The target is a NIPSNAP domain-containing protein from Thalassotalea.

Target sequence: MKIQKTIASVILVMLFSLIGHSQAAQQISTIDFIKINNPYSKETLYFYENNWQVLREKAMNKGFIDSFMLIKVPATPQAPFHLMLITTYRNNEQFESREKNFSQLMSGSTGPMLLNNVPPEQFRTMIFNKTSSVVVTSEK

Starting nanobody, numbered sequentially along its chain: EVQLQASGGGLVQAGGSLRLSCAASRSILSDGPRGWYRQAPGKQRELVASISGRGGTPYPDSVKGRFAISRDNAENTVYLQMNSLKPEDTAVYYCNTLDHNGRVFWGQGTQVTVSS

Predicted structure:
């Protein structure tokens, strides 16, 4: 009787600790996959660095997103994209507010900054978009 | 699919006026920038007017003082008033908007022809 109560108490404390660790807020990332259309590598990077990145910097300063990454990758026939555009939201509430929040930031914009007047439909192709749940990350 | 519809083009004599409309069938970017562009045969598409959600309106020198962009957010519609039209204004006119992911949405074009 007393030994069983002691074992049950230890098991309950261990389960409580495991449950507590699994209750962390779930981050959400959106990922856009971009193919650069040859020969417009400079126009494509200029566009994302001067429009997409600037907007994400403003969003971070307002606390509308957790982080962002602009990643260049080698394209292959099986994965024919050159860029990954990643926006990470702290939790589902921040993610669900994203359209309202970005609309607020964009209200002062008059149009995209473009290099050589090349429009986006010419210099890149948007291949697909994914919404993901972050399972694990090394950042706090 | 693109949900922007430009209308109001036509044939007009030099010195005349036209008013173009661009209605969005969905509120994709109600507060985002909206722009009017034109493209003459064999030329690159060029910006002629843009407007922010706050009402800013930068114009290139070729149309400044003659063209005026305005916005009706309740109708989700942008207008381009074109006055003192010249033969060099002859082009297909397009409207667009930009979302926060860098996606550009173009309307169908409307033809403007200015006769001398």
């Amino acid at each position: 009787m007393k030994i069983q109560k002691t074992i049950a108490s230890v098991i309950l404390v261990m389960l409580f600790s495991l449950i507590g660790h699994s209750q962390a807020a779930q981050q959400i990332s959106t990922i856009d996959f971009i193919k650069i259309n040859n020969p417009y590598s400079k126009e494509t990077l200029y566009f994302y660095e001067n429009n997409w990145q600037v907007l994400r910097e403003k969003a971070m300063n307002k606390g509308f997103i957790d982080s962002f990454m602009l990643i260049k990758v080698p394209a292959t026939p099986q994965a024919p994209f050159h860029l990954m555009l990643i926006t990470t939201y702290r939790n589902n509430e921040q993610f669900e507010s994203r359209e309202k929040n970005f609309s607020q930031l964009m209200s002062g914009s008059t149009g995209p900054m473009l290099l050589n007047n090349v429009p986006p439909e010419q210099f890149r192709t948007m291949i697909f978009n994914k919404t993901s749940s972050v399972v694990v990350t090394s950042e706090k | 699919e693109v949900q922007l519809q430009a209308s109001g083009g036509g044939l007009v004599q030099a010195g005349g006026s036209l008013r173009l409309s661009c209605a969005a069938s969905r509120s994709i970017l109600s507060d985002g920038p909206r722009g009017w562009y034109r493209q003459a045969p064999g030329k690159q598409r060029e910006l002629v007017a843009s407007i922010s959600g706050r009402g800013g309106t930068p114009y290139p020198d070729s149309v400044k003082g003659r063209f005026a962009i305005s916005r009706d957010n309740a109708e989700n519609t942008v207008y381009l008033q074109m006055n003192s039209l010249k033969p060099e204004d002859t082009a297909v006119y397009y409207c667009n908007t930009l979302d926060h992911n860098g996606r550009v949405f173009w309307g169908q074009g409307t033809q403007v022809t200015v006769s001398s």

All structures and outcomes described here are computed predictions, not laboratory measurements.

The first mutant, Gly32 to Tyr, His100 to Tyr and Gly102 to Met, is predicted to bind more tightly than the starting nanobody. In a shifted pose, Met102 in CDR3 keeps glycine's backbone hydrogen bond to target Arg124 and adds packing against Phe47, Tyr48, Asn51 and Trp52, a largely aromatic patch suited to a flexible nonpolar side chain. Tyr100 trades histidine's side-chain hydrogen bonds to target Arg56 and Glu99 for one to Arg98, and lies against Glu99 and Phe102. In CDR1, where glycine only grazed target Met106, Tyr32 covers Met106, Ser109, Gly111 and Pro112. This mutant becomes the running best.

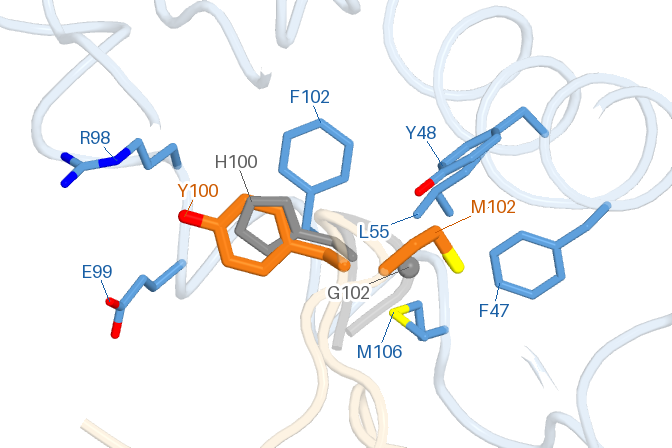
His100 to Tyr and Gly102 to Met, with old side chains gray, new ones orange and target residues, including Phe47, Tyr48, Arg98 and Phe102, blue. Only one of the repeated predictions is pictured each time, with dashes for its possible hydrogen bonds; a bond that most other predictions lack is treated as absent in the text.

Gly53 to Phe with Met102 to Gln is far less likely to bind, by the model. No reliable pose emerges, so the new contacts are unknown. Polar glutamine may suit the aromatic patch poorly, or phenylalanine may disturb Gly53's backbone hydrogen bond to target Pro112.

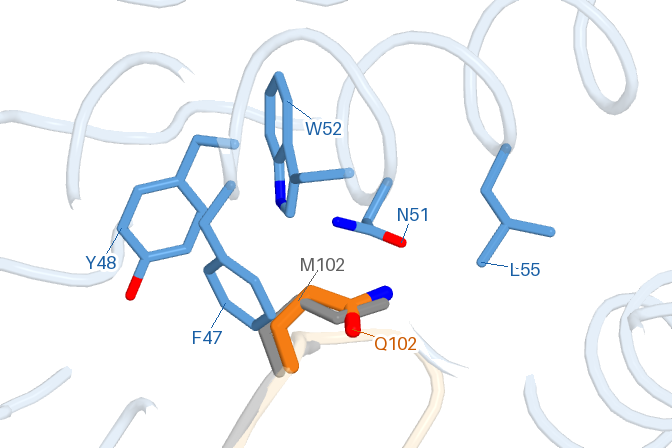
Met102 to Gln beside target Phe47, Tyr48, Asn51 and Trp52.

With Asp31 to Leu and Leu98 to Ile, predicted affinity rises sharply. Aspartate only brushed target Met106, whereas Leu31 rests against Ser103 and Ser107, where an uncharged side chain may be easier to bury. Ile98 retains nonpolar contacts with target Phe47 and Pro112 but gives up Pro120. The pose shifts, bringing binder Ile28 against target Glu99 and Ser103. Both edits join the running best, their separate contributions unresolved.

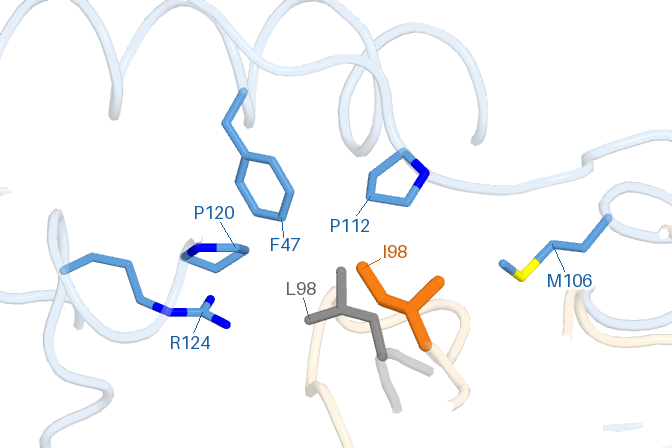
Leu98 to Ile among target Phe47, Pro112 and Pro120.

Ile51 to Tyr is predicted to bind more weakly than the running best. The ring makes fuller contact with target Thr110, but the nanobody moves, and its Ile28 and Leu31 leave target Ser103. The added CDR2 bulk appears to cost packing in CDR1.

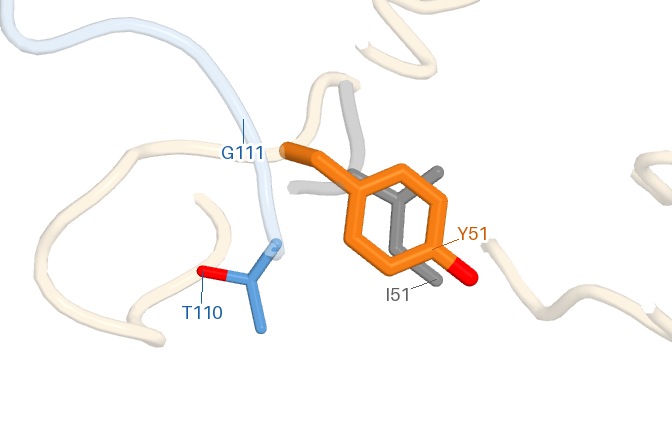
Ile51 to Tyr near target Thr110 and Gly111, with the old binder laid onto the new pose.

Arg54 to Leu with Asp99 to Gly leaves predicted affinity about the same, and neither edit is kept. Leu54 loses arginine's side-chain hydrogen bond to target Ser107 but preserves the backbone one and adds contact with Gly108. Binder residue 99 only skims target Met106 in either form, while binder Asn101 loses its hydrogen bond to target Arg56.

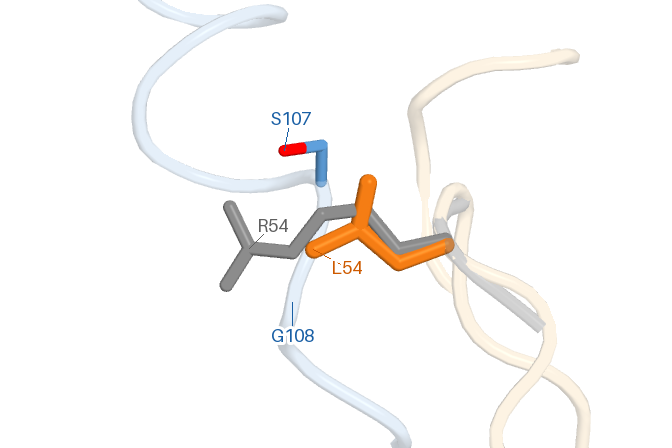
Arg54 to Leu beside target Ser107 and Gly108.

Reverting Tyr100 to His and Met102 to Gly is predicted to be severely damaging. Histidine regains its side-chain hydrogen bonds to target Arg56 and Glu99 in place of the one to Arg98, while glycine vacates the aromatic patch. Both backbone hydrogen bonds survive, which points to the side chains, though not to which matters more.

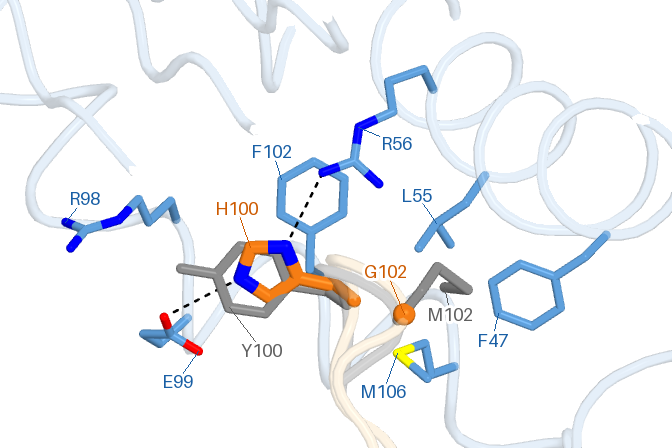
Tyr100 to His and Met102 to Gly among target Phe47, Arg56, Arg98 and Glu99.

With Ser52 to Arg, predicted affinity falls steeply. Serine fits against the target loop at Gly108, Ser109 and Thr110, whereas arginine makes only a backbone hydrogen bond to Thr110. The pose changes and binder Ile28 and Leu31 lose target Ser103, suggesting too little room for a long side chain.

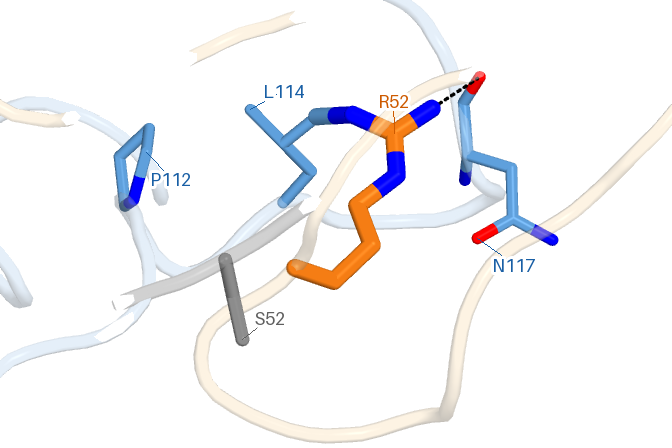
Ser52 to Arg near target Pro112, Leu114 and Asn117, with the old binder laid onto the new pose.

Leu29 to Ser is predicted to be advantageous and enters the running best. Leucine had no stable target contact, whereas serine's hydroxyl forms a hydrogen bond with target Ser103. Binder Tyr32 also gains a hydrogen bond to target Glu99, and binder Tyr100 settles against target Arg98. These gains apparently outweigh contacts lost by binder Ile28 and Pro33.

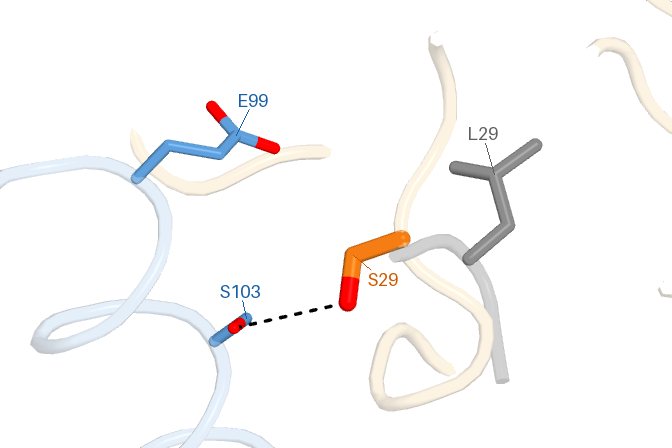
Leu29 to Ser beside target Glu99 and Ser103.

A mutant combining Leu31 to Ile, Pro33 to Lys and Tyr100 to His is predicted to bind much more weakly. In an altered pose, Ile31 loses leucine's contacts with target Ser103, Gln104 and Ser107. Lys33 meets target Pro112 instead of following Ser109, Thr110 and Gly111 as the compact proline did, and His100 loses target Arg98. Any of these could contribute.

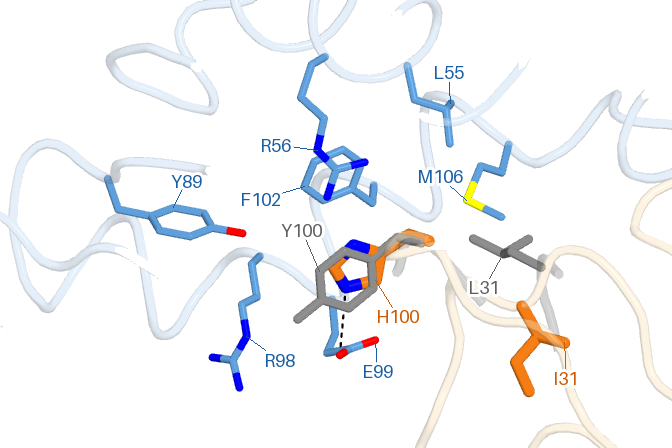
Tyr100 to His and Leu31 to Ile among target Arg56, Arg98, Glu99 and Met106.

Ser27 to Phe with Val104 to Phe lowers predicted affinity. Ser27 scarcely reached target Glu99, and Phe27 finds no lasting partner. Phe104 keeps valine's contact with target Pro120 but exchanges Glu121 for Pro112. These modest changes do not clearly explain the decline.

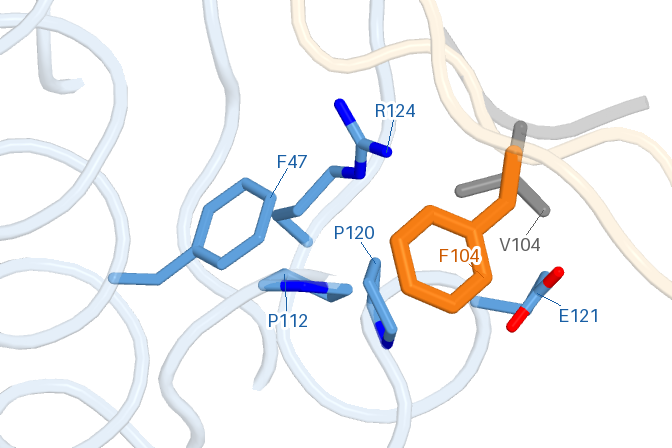
Val104 to Phe beside target Pro112, Pro120 and Glu121.

By the model, Arg54 to Phe with Asp99 to Glu makes binding far less likely. Phe54 loses both hydrogen bonds to target Ser107 and lies instead against Lys100, Ser103 and Gln104, while Glu99 in the binder still only grazes target Met106. Binder Ser29 loses its hydrogen bond as the pose moves. The ring may draw CDR2 out of place, though the second edit could share the blame.

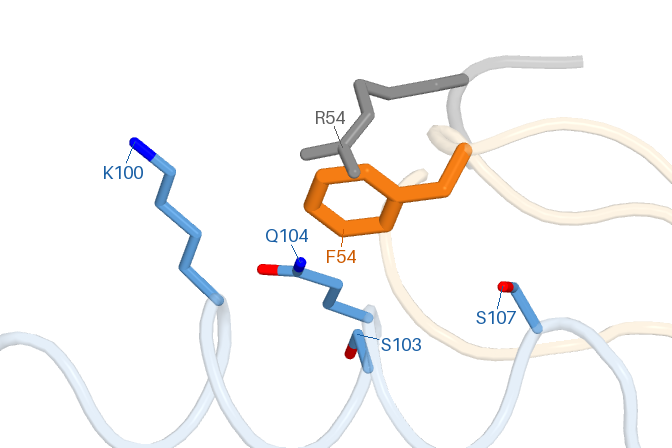
Arg54 to Phe near target Lys100, Ser103, Gln104 and Ser107, with the old binder laid onto the new pose.

Ile51 to Met, Ser52 to Gly and Val104 to Leu together cause a large fall in predicted affinity. Met51 remains marginal to the interface, Gly52 surrenders serine's close fit against the target loop, and Leu104 loses target Pro120. In the shifted pose, a new salt bridge from binder Arg26 to target Glu99 evidently fails to compensate.

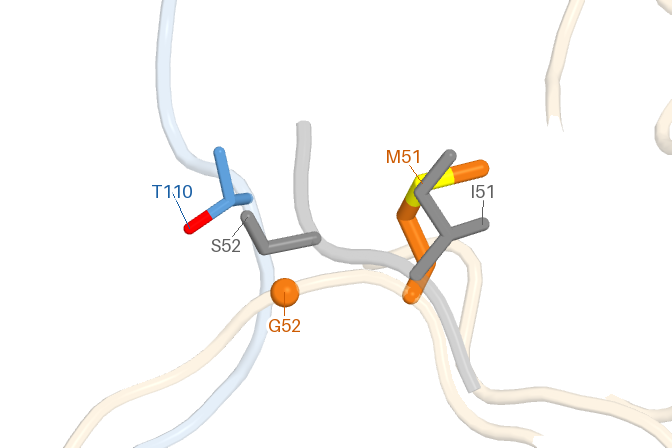
Ser52 to Gly and Ile51 to Met beside target Thr110, with the old binder laid onto the new pose.

Leu31 to Tyr with Ser52 to Gln is predicted to be strongly damaging. Tyr31 loses the packing along target Ser103, Gln104 and Ser107. Gln52 leaves target Gly108 through Thr110, touching Leu114 and hydrogen bonding to Asn117 as the nanobody moves. Either side chain may be too large for the previous fit.

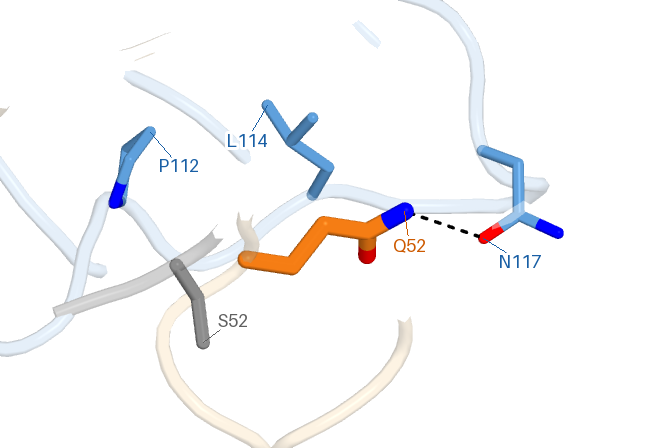
Ser52 to Gln near target Pro112, Leu114 and Asn117, with the old binder laid onto the new pose.

Arg54 to Glu is predicted to be tolerated, with no clear gain, so the running best keeps arginine. Glutamate preserves both the backbone and side-chain hydrogen bonds to target Ser107 and adds contact with Gly108. Charge seems to matter little against this uncharged stretch.

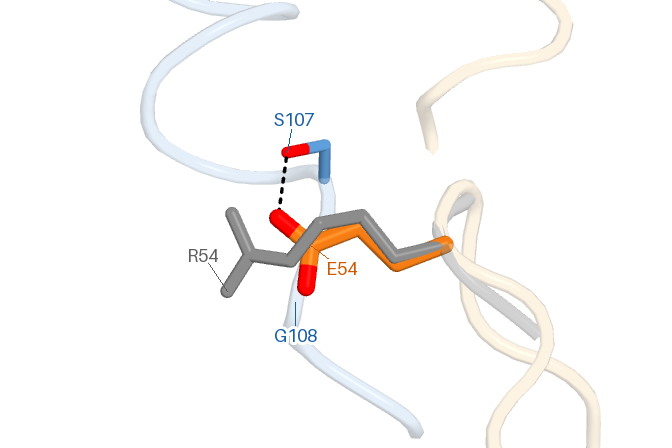
Arg54 to Glu beside target Ser107 and Gly108.

With Gly53 to Ser and Gly56 to Tyr, the nanobody is predicted to bind far more weakly. Its residue 53 switches backbone hydrogen bonding from target Ser107 to Pro112, and Tyr56 has no steady contact where glycine brushed target Thr110. Binder Leu31 and Tyr32 lose contacts in the new pose. The CDR2 turn may depend on glycine's flexibility at one or both positions.

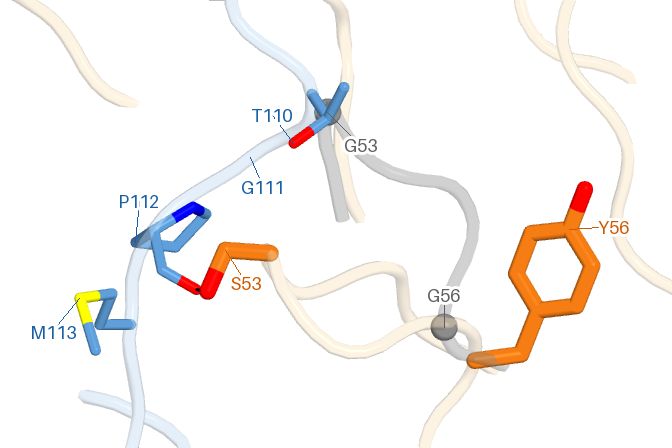
Gly53 to Ser and Gly56 to Tyr near target Thr110 through Met113, with the old binder laid onto the new pose.

Ser52 to Leu sharply reduces predicted affinity. Leucine contacts target Leu114 instead of Gly108 through Thr110, and the accompanying shift breaks binder Tyr32's hydrogen bond to target Glu99. Together with the arginine, glutamine and glycine mutants, this suggests that serine's size suits the loop, although only arginine and leucine are tested alone.

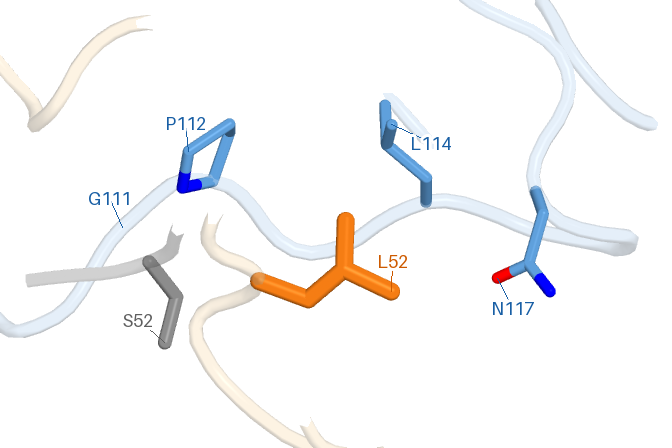
Ser52 to Leu near target Gly111, Pro112, Leu114 and Asn117, with the old binder laid onto the new pose.

The best design overall carries Leu29 to Ser, Asp31 to Leu, Gly32 to Tyr, Leu98 to Ile, His100 to Tyr and Gly102 to Met. It is predicted to bind much more tightly than the starting nanobody, with a confidently modelled interface.

Final sequence: EVQLQASGGGLVQAGGSLRLSCAASRSISSLYPRGWYRQAPGKQRELVASISGRGGTPYPDSVKGRFAISRDNAENTVYLQMNSLKPEDTAVYYCNTIDYNMRVFWGQGTQVTVSS

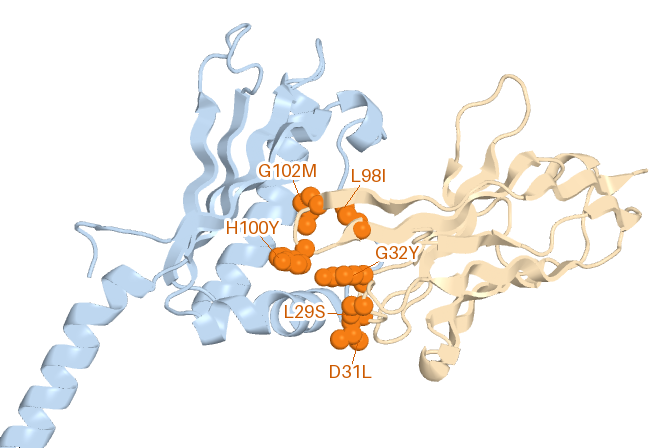
The final complex, with the target pale blue, the binder pale orange and side chains that differ from the start as orange spheres.

The predictions favor a binder that covers the target's helices with CDR3 and CDR1 while holding a compact CDR2 against the adjoining loop. In CDR3, they favor nonpolar Met102 on the aromatic patch around target Phe47 and Trp52, paired with aromatic Tyr100 against target Arg98, Glu99 and Phe102, with aliphatic Ile98 beside target Pro112. In CDR1, the preferred set is hydroxyl-bearing Ser29 and Tyr32, bonding to target Ser103 and Glu99 respectively, nonpolar Leu31 on the same helix and Pro33 along the loop. In CDR2, they favor small Ser52, Gly53 and Gly56, and backbone hydrogen bonds to target Ser107. Binder position 54 accepts arginine, glutamate or leucine, all of which keep its backbone bond. The clearest things to avoid are a large side chain at binder position 52 and tyrosine at 51, while phenylalanine at 53, 54 or 104 is disfavored only on the evidence of combined edits.